# Substitutions in a minibinder against a Plasmodium falciparum MORN repeat protein

The binder covers a surface of the Plasmodium falciparum MORN repeat protein built largely from strands: an aromatic patch, its polar rim and an exposed strand edge near the C terminus. Every structure and effect described here comes from computation, with nothing measured.

Target sequence: MCVNSYGCLYLFLKKQGNFENGKKKGIGFQRYQNGDFYYGEWENNKKNGKGIYYFYSTKEYYCGEWNKGNFNNGSWVISEDVKYVGTYFKNKPKFKGNFLFSNNMKINVFFHQFVNLSNMNEEEIQLIWKNV

Starting binder sequence: MKKKIKVTVTYDDYKVTVKSIGEDEFELTARKGDKIIIRKREKAKKLDYREALRIAVISMYKLL

Modelled complex:
Amino acid sequence: MCVNSYGCLYLFLKKQGNFENGKKKGIGFQRYQNGDFYYGEWENNKKNGKGIYYFYSTKEYYCGEWNKGNFNNGSWVISEDVKYVGTYFKNKPKFKGNFLFSNNMKINVFFHQFVNLSNMNEEEIQLIWKNV
Amino acid sequence: MKKKIKVTVTYDDYKVTVKSIGEDEFELTARKGDKIIIRKREKAKKLDYREALRIAVISMYKLL
């Protein structure tokens, strides 16, 4: 089955026999020591192209486009009721995106990230919640 | 000391803040205008950006 939005590649499951040892390039599977896994495209030993990264402890996942090991664009599925679709920088949501809720509510958001120059021990992130 | 994380979600006059406290707690504050609606501390080991954002967004959603 294929999810028809923006880089989700459920067809990978149907093509299990096509992926290699998960190294260098092509479609592959990698399980990490903490239970997380990645299934998708690789280049130069890094996640690159379409893929899914599953966070085992929270049952969340990133599904979309990866570049040089970092999630770039796509969905952050938080639960059955909430997901975020947008762009990412260093694996964190950045700039414009949308939260989607199971009651069909869609919220436009804009992310701001700040480093507090007067307190280098603090990272602050602001999200402006805007209705559509 | 580890970096502290503070996530703030703002909508209209609502503001939800999730702030790390030490290494094993966070504080959730929700306000409408100047009025504090919710303020509580909970345990969380190694609260990271993704978890803090998730908590803040879900809390705002439940307020609306």

The first strand of the 64-residue binder pairs with the target backbone from Asn121 to Trp129, while its helix lies across target Trp76, Phe99 and Phe101. Each step modifies the parent, the best design so far.

## Step 1: Y11I, L53I and Y61R

Together, Y11I, L53I and Y61R are predicted to boost binding, and the variant becomes the parent. On the binder strand, residue 11 leaves target Trp129 for Ile107 and Asn131. On the helix, residue 53 trades target Phe111 for Leu127 and Trp129, and Arg61 forms a salt bridge with target Asp81. The strand pairing also slips, so no single substitution can be credited.

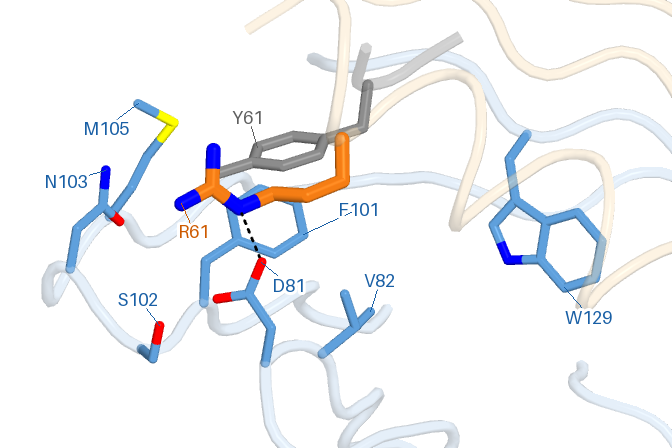
Y61R, with the old side chain gray, the new one orange and target residues, including Asp81 and Phe101, blue. These views use one predicted model apiece and draw its polar contacts as dashes; the text goes by what most predictions agree on, which may be fewer bonds.

## Step 2: D12Q and R50Y

D12Q with R50Y gives a poorer predicted binder. Tyr50 still meets target Trp76 but, being uncharged, loses arginine's salt bridge to Glu60, along with the hydrogen bond to Thr58. In a binder loop, Gln12 gives up hydrogen bonding to target Asn131. Either change could be responsible.

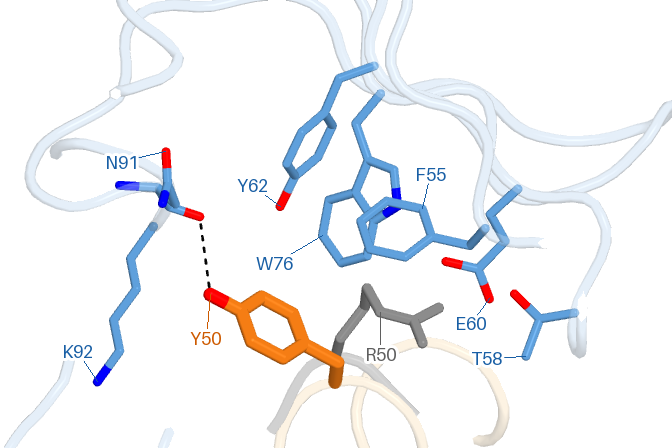
R50Y beside target Thr58, Glu60 and Trp76.

## Step 3: K4R and V9F

K4R and V9F leave predicted binding about the same, and the parent stays. Arg4 preserves the salt bridge to target Glu122. The larger Phe9 reaches target Phe99 as well as Trp129, without evident benefit.

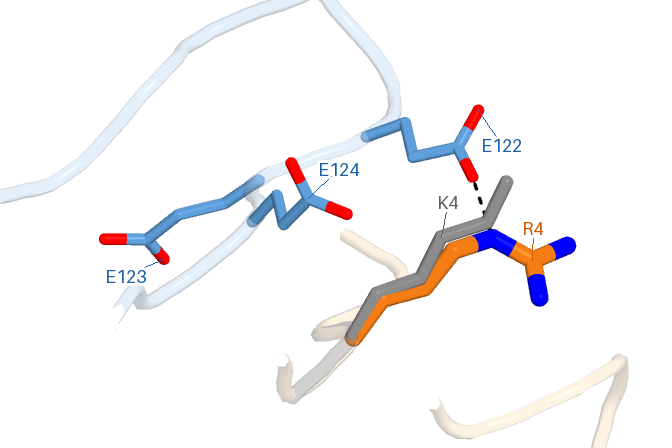
K4R near target Glu122, Glu123 and Glu124.

## Step 4: I11Y, Y49S and R61Y

I11Y, Y49S and R61Y bring a predicted loss. The pose shifts and Tyr11 regains target Trp129, but Tyr61 forfeits the bridge to target Asp81, and the small Ser49 loses target Asn91 and Leu127. The lost helix contacts may outweigh the gains.

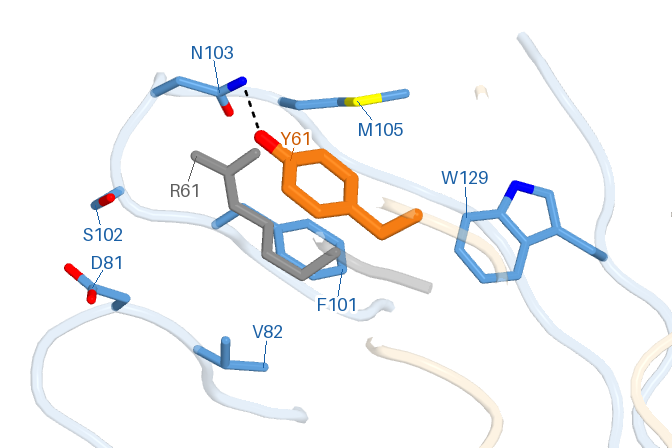
R61Y among target Asp81, Phe101 and Asn103.

## Step 5: I11R and E51D

I11R plus E51D is predicted to be roughly neutral and is not retained. In a shifted pose, Arg11 rests against target Trp129, while Asp51 sits near the like charge of target Glu60. These effects may cancel.

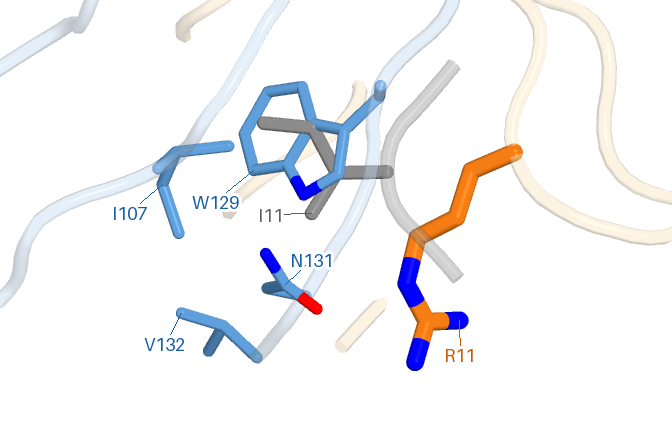
I11R near target Ile107, Trp129 and Asn131.

## Step 6: M1K, R50K and L64A

M1K, R50K and L64A are predicted to diminish binding sharply. Lys50 keeps the bridge to target Glu60 but loses Phe55 and Thr58, suggesting that charge alone cannot replace arginine's broad guanidinium group. At the binder's ends, Ala64 no longer reaches target Phe101 or Met105, and Lys1 leaves target Glu122. The pose also moves.

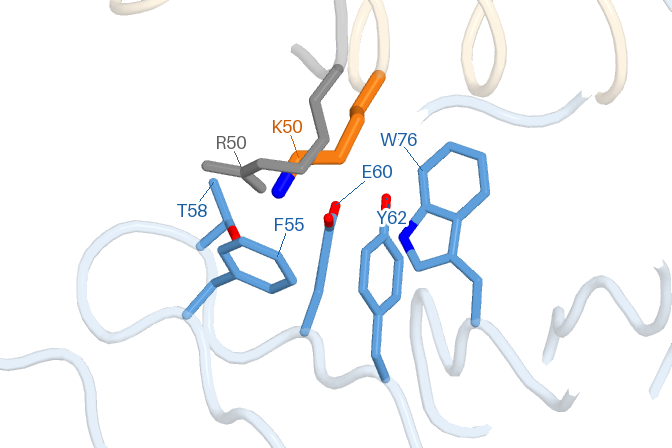
R50K beside target Phe55, Thr58 and Glu60.

## Step 7: T10E and Y49S

T10E and Y49S make little predicted difference, so the parent stands. Glu10 preserves the backbone hydrogen bonds to target Trp129 and Asn131. Ser49 only grazes target Lys92 and Leu127, which suggests that the tyrosine's contacts are dispensable.

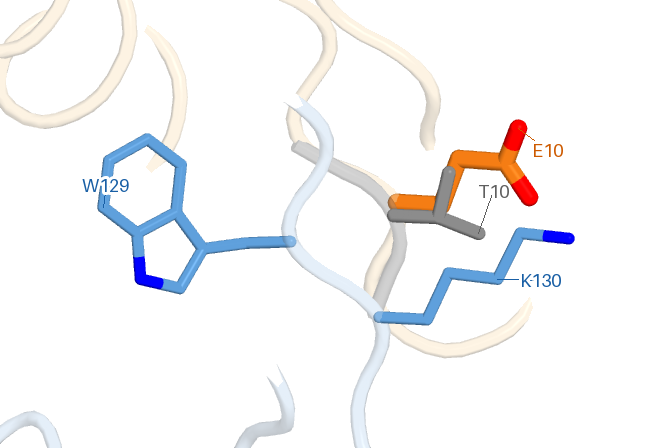
T10E alongside target Trp129 and Lys130.

## Step 8: I5M and V57A

With I5M and V57A, predicted binding is essentially unchanged, and neither is kept. Binder residue 5 remains at the fringe of target Ile125, and the smaller Ala57 still reaches target Phe99 from the helix.

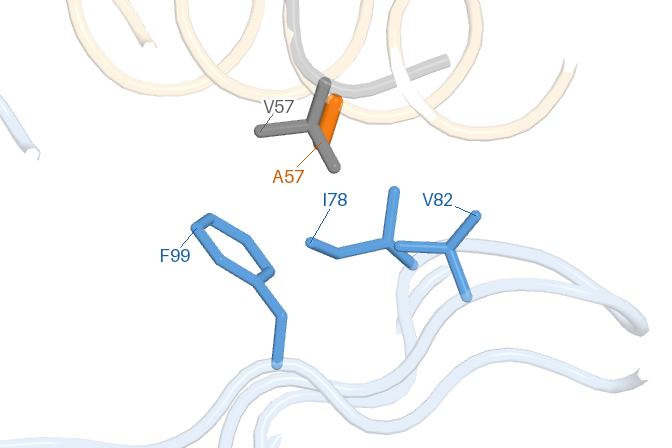
V57A near target Ile78, Val82 and Phe99.

## Step 9: R50Q and R61Q

R50Q and R61Q yield a poorer predicted binder. The glutamines keep most of the packing, and Gln50 hydrogen-bonds to target Glu60, but the salt bridges to target Glu60 and Asp81 disappear. Positive charge therefore seems useful at one or both positions.

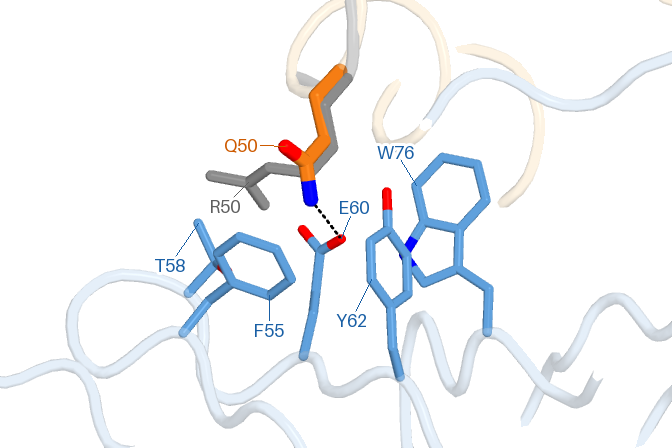
R50Q beside target Phe55, Glu60 and Trp76.

## Step 10: V9L, R50L and R54K

A predicted loss follows V9L, R50L and R54K. The pose shifts, and Leu9 meets target Leu127 instead of Trp129. Leu50 lies against target Trp76 and Pro93 but has no polar side chain. Lys54 takes over the bridge to target Glu60, apparently without making up the difference.

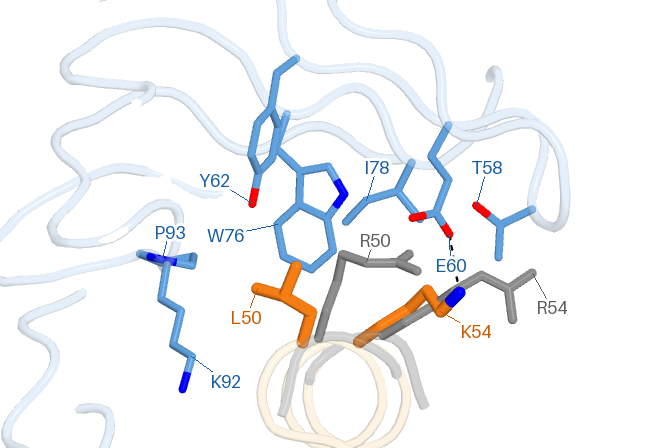
R50L and R54K near target Glu60, Trp76 and Ile78.

## Step 11: K3R, E51F and L64A

K3R, E51F and L64A are predicted to diminish binding. As the pose shifts, Arg3 only brushes the target and Phe51 finds no lasting partner. Ala64 again loses target Phe101 and Met105, plausibly because it is too short.

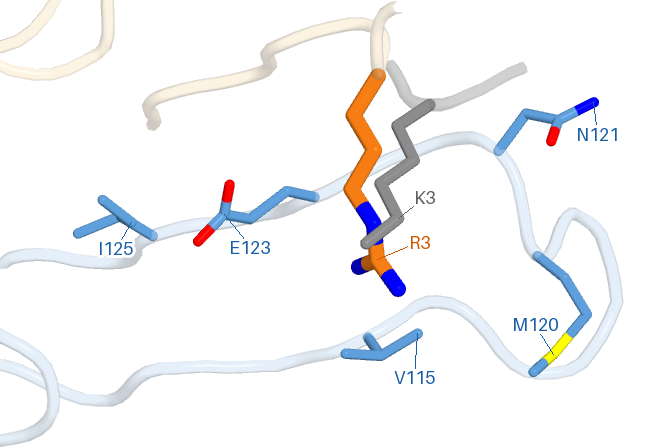
K3R near target Asn121 and Glu123.

## Step 12: I11Y and I58L

I11Y and I58L produce a predicted gain, and both carry forward. The strand returns to its starting register, with Tyr11 against target Trp129, Asn131 and Val132, while Leu58 only skims target Phe101. Aromatic packing is a plausible cause, although I11Y is not isolated and also appears in the unfavorable step 4.

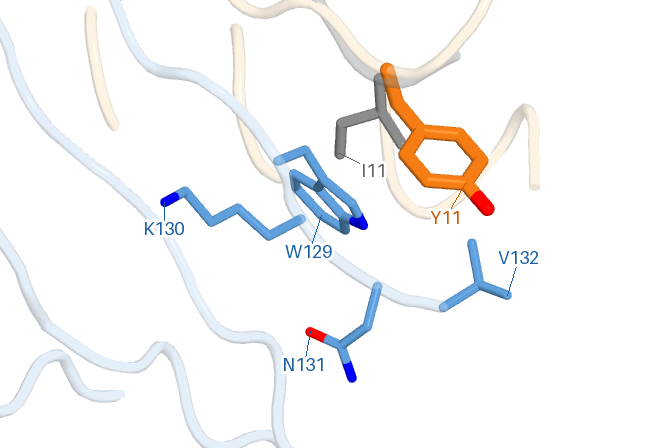
I11Y near target Trp129 and Val132, with the old binder overlaid on the new pose.

## Step 13: R61P and L64F

R61P with L64F makes a much poorer predicted binder. Pro61 exchanges target Phe101 for Trp129 and, lacking an amide hydrogen, may distort the end of the helix. Phe64 loses the hold that leucine has on target Trp129.

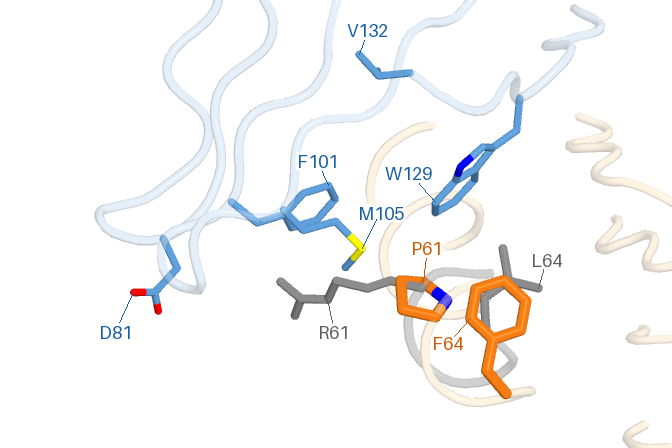
R61P and L64F with target Phe101, Met105 and Trp129.

## Step 14: T10I and Y49S

T10I and Y49S give a better predicted binder, which becomes the parent. Ile10, branched and well suited to a strand, keeps the backbone pairing and adds contact with target Gln126 and Ile128. Ser49 retains target Lys92 but loses tyrosine's hydrogen bonds. Y49S brings no predicted gain in step 7, which points to Ile10, though the parents differ.

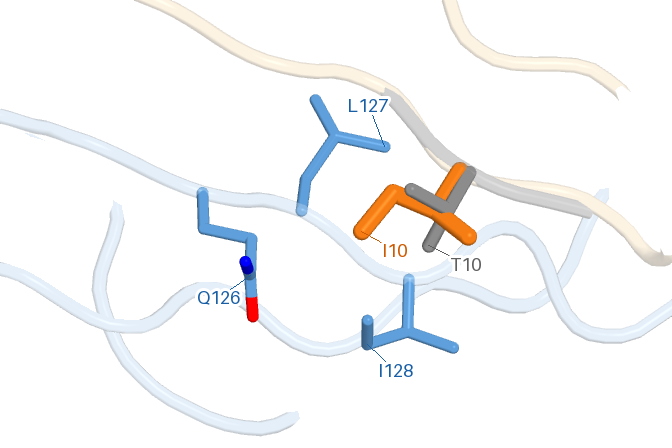
T10I alongside target Gln126, Leu127 and Ile128.

## Step 15: K2S, S59T and L64F

K2S, S59T and L64F cause a large predicted loss. Binder residues 2 and 59 have no stable target contact before or after, whereas residue 64 lets go of target Trp129. The rigid phenyl ring may not fit where leucine does.

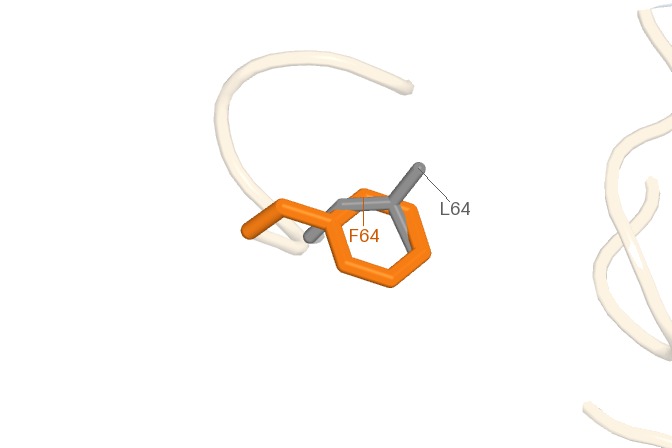
L64F, with the old binder overlaid on the new pose and no target residue close enough to draw.

## Step 16: F26Y and L64F

F26Y and L64F are predicted to diminish binding greatly. Binder residue 26, in the third strand, stays off the interface, and Phe64 again fails to engage target Trp129. The same result with different partners implicates L64F, although it is never tested alone.

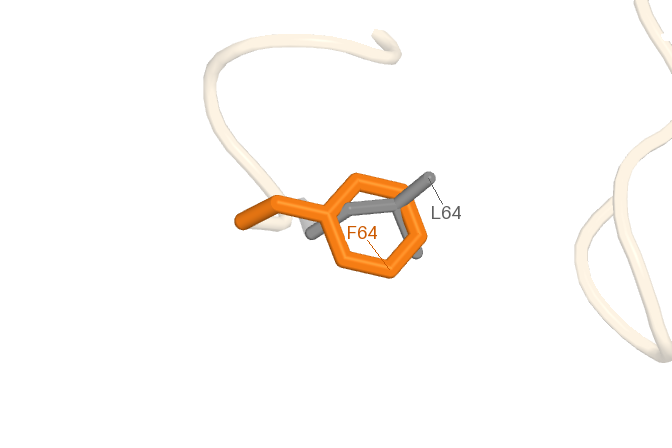
L64F after superposing the old binder on the new pose, with no target residue in drawing range.

## Step 17: K3Q, K4R and T8V

K3Q, K4R and T8V lead to a steep predicted loss. Gln3 hydrogen-bonds to target Glu123 and Arg4 bridges to target Glu122, but the strand slips. Val8 pairs with target Leu127 and Trp129, and binder Val9 loses its packing against both. The slip may be costly for this parent, although a similar register accompanies the predicted gain in step 1.

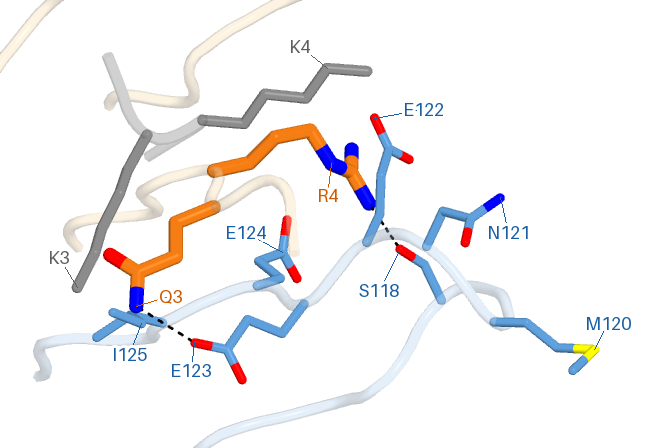
K4R and K3Q near target Asn121, Glu122 and Glu123.

## Step 18: I37L and R61Y

I37L with R61Y is a far poorer predicted binder. Tyr61 touches target Phe101 and Asn103 but lacks arginine's charge and its hydrogen bond to Asn103. Binder residue 37, in the fourth strand, remains off the interface. These modest contact changes do not fully explain the size of the effect.

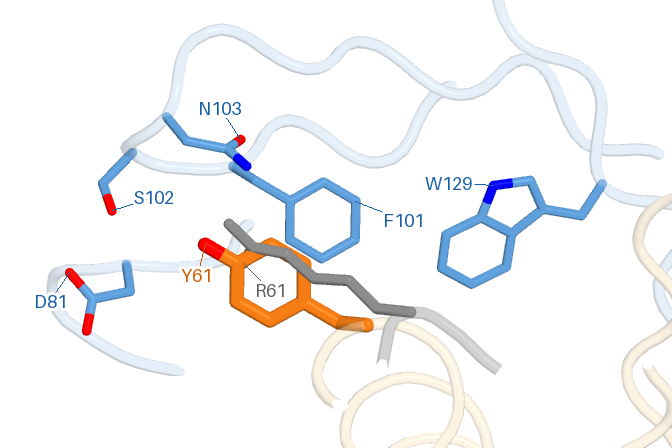
R61Y beside target Asp81, Phe101 and Asn103.

## The resulting design and what the target favors

The best design comes from step 14 and is a far better predicted binder than the start, with a confidently modelled interface. It carries T10I, Y49S, L53I, I58L and Y61R, with Tyr11 restored.

Final binder sequence: MKKKIKVTVIYDDYKVTVKSIGEDEFELTARKGDKIIIRKREKAKKLDSREAIRIAVLSMRKLL

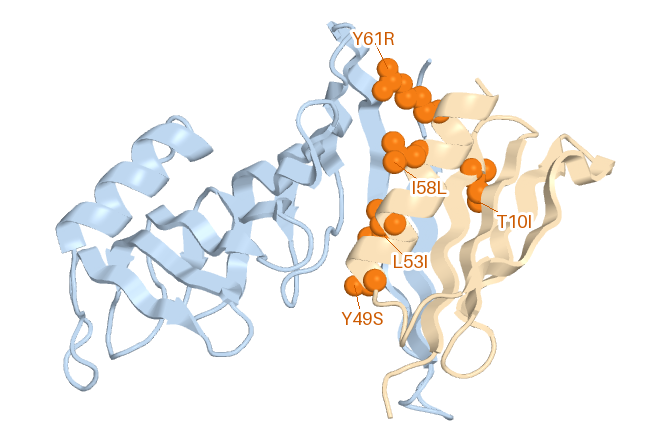
The final complex, with the target pale blue, the binder pale orange and side chains that differ from the start as orange spheres.

The predictions favor a binder strand paired with the target's edge through residues 4, 6, 8 and 10, with hydrophobic Ile10 beside target Ile128 and aromatic Tyr11 against target Trp129. Nonpolar binder residues Ile53, Val57, Met60 and Leu64 cover the aromatic patch, while position 49 can be small. Arginine is favored at binder position 50, where it combines aromatic contacts with bonds to target Thr58 and Glu60, and at position 61, beside target Phe101 and Asn103.

The predictions argue against replacing either arginine, putting alanine or phenylalanine at position 64, or disturbing the final strand register. Because every step combines substitutions, these preferences remain inferences.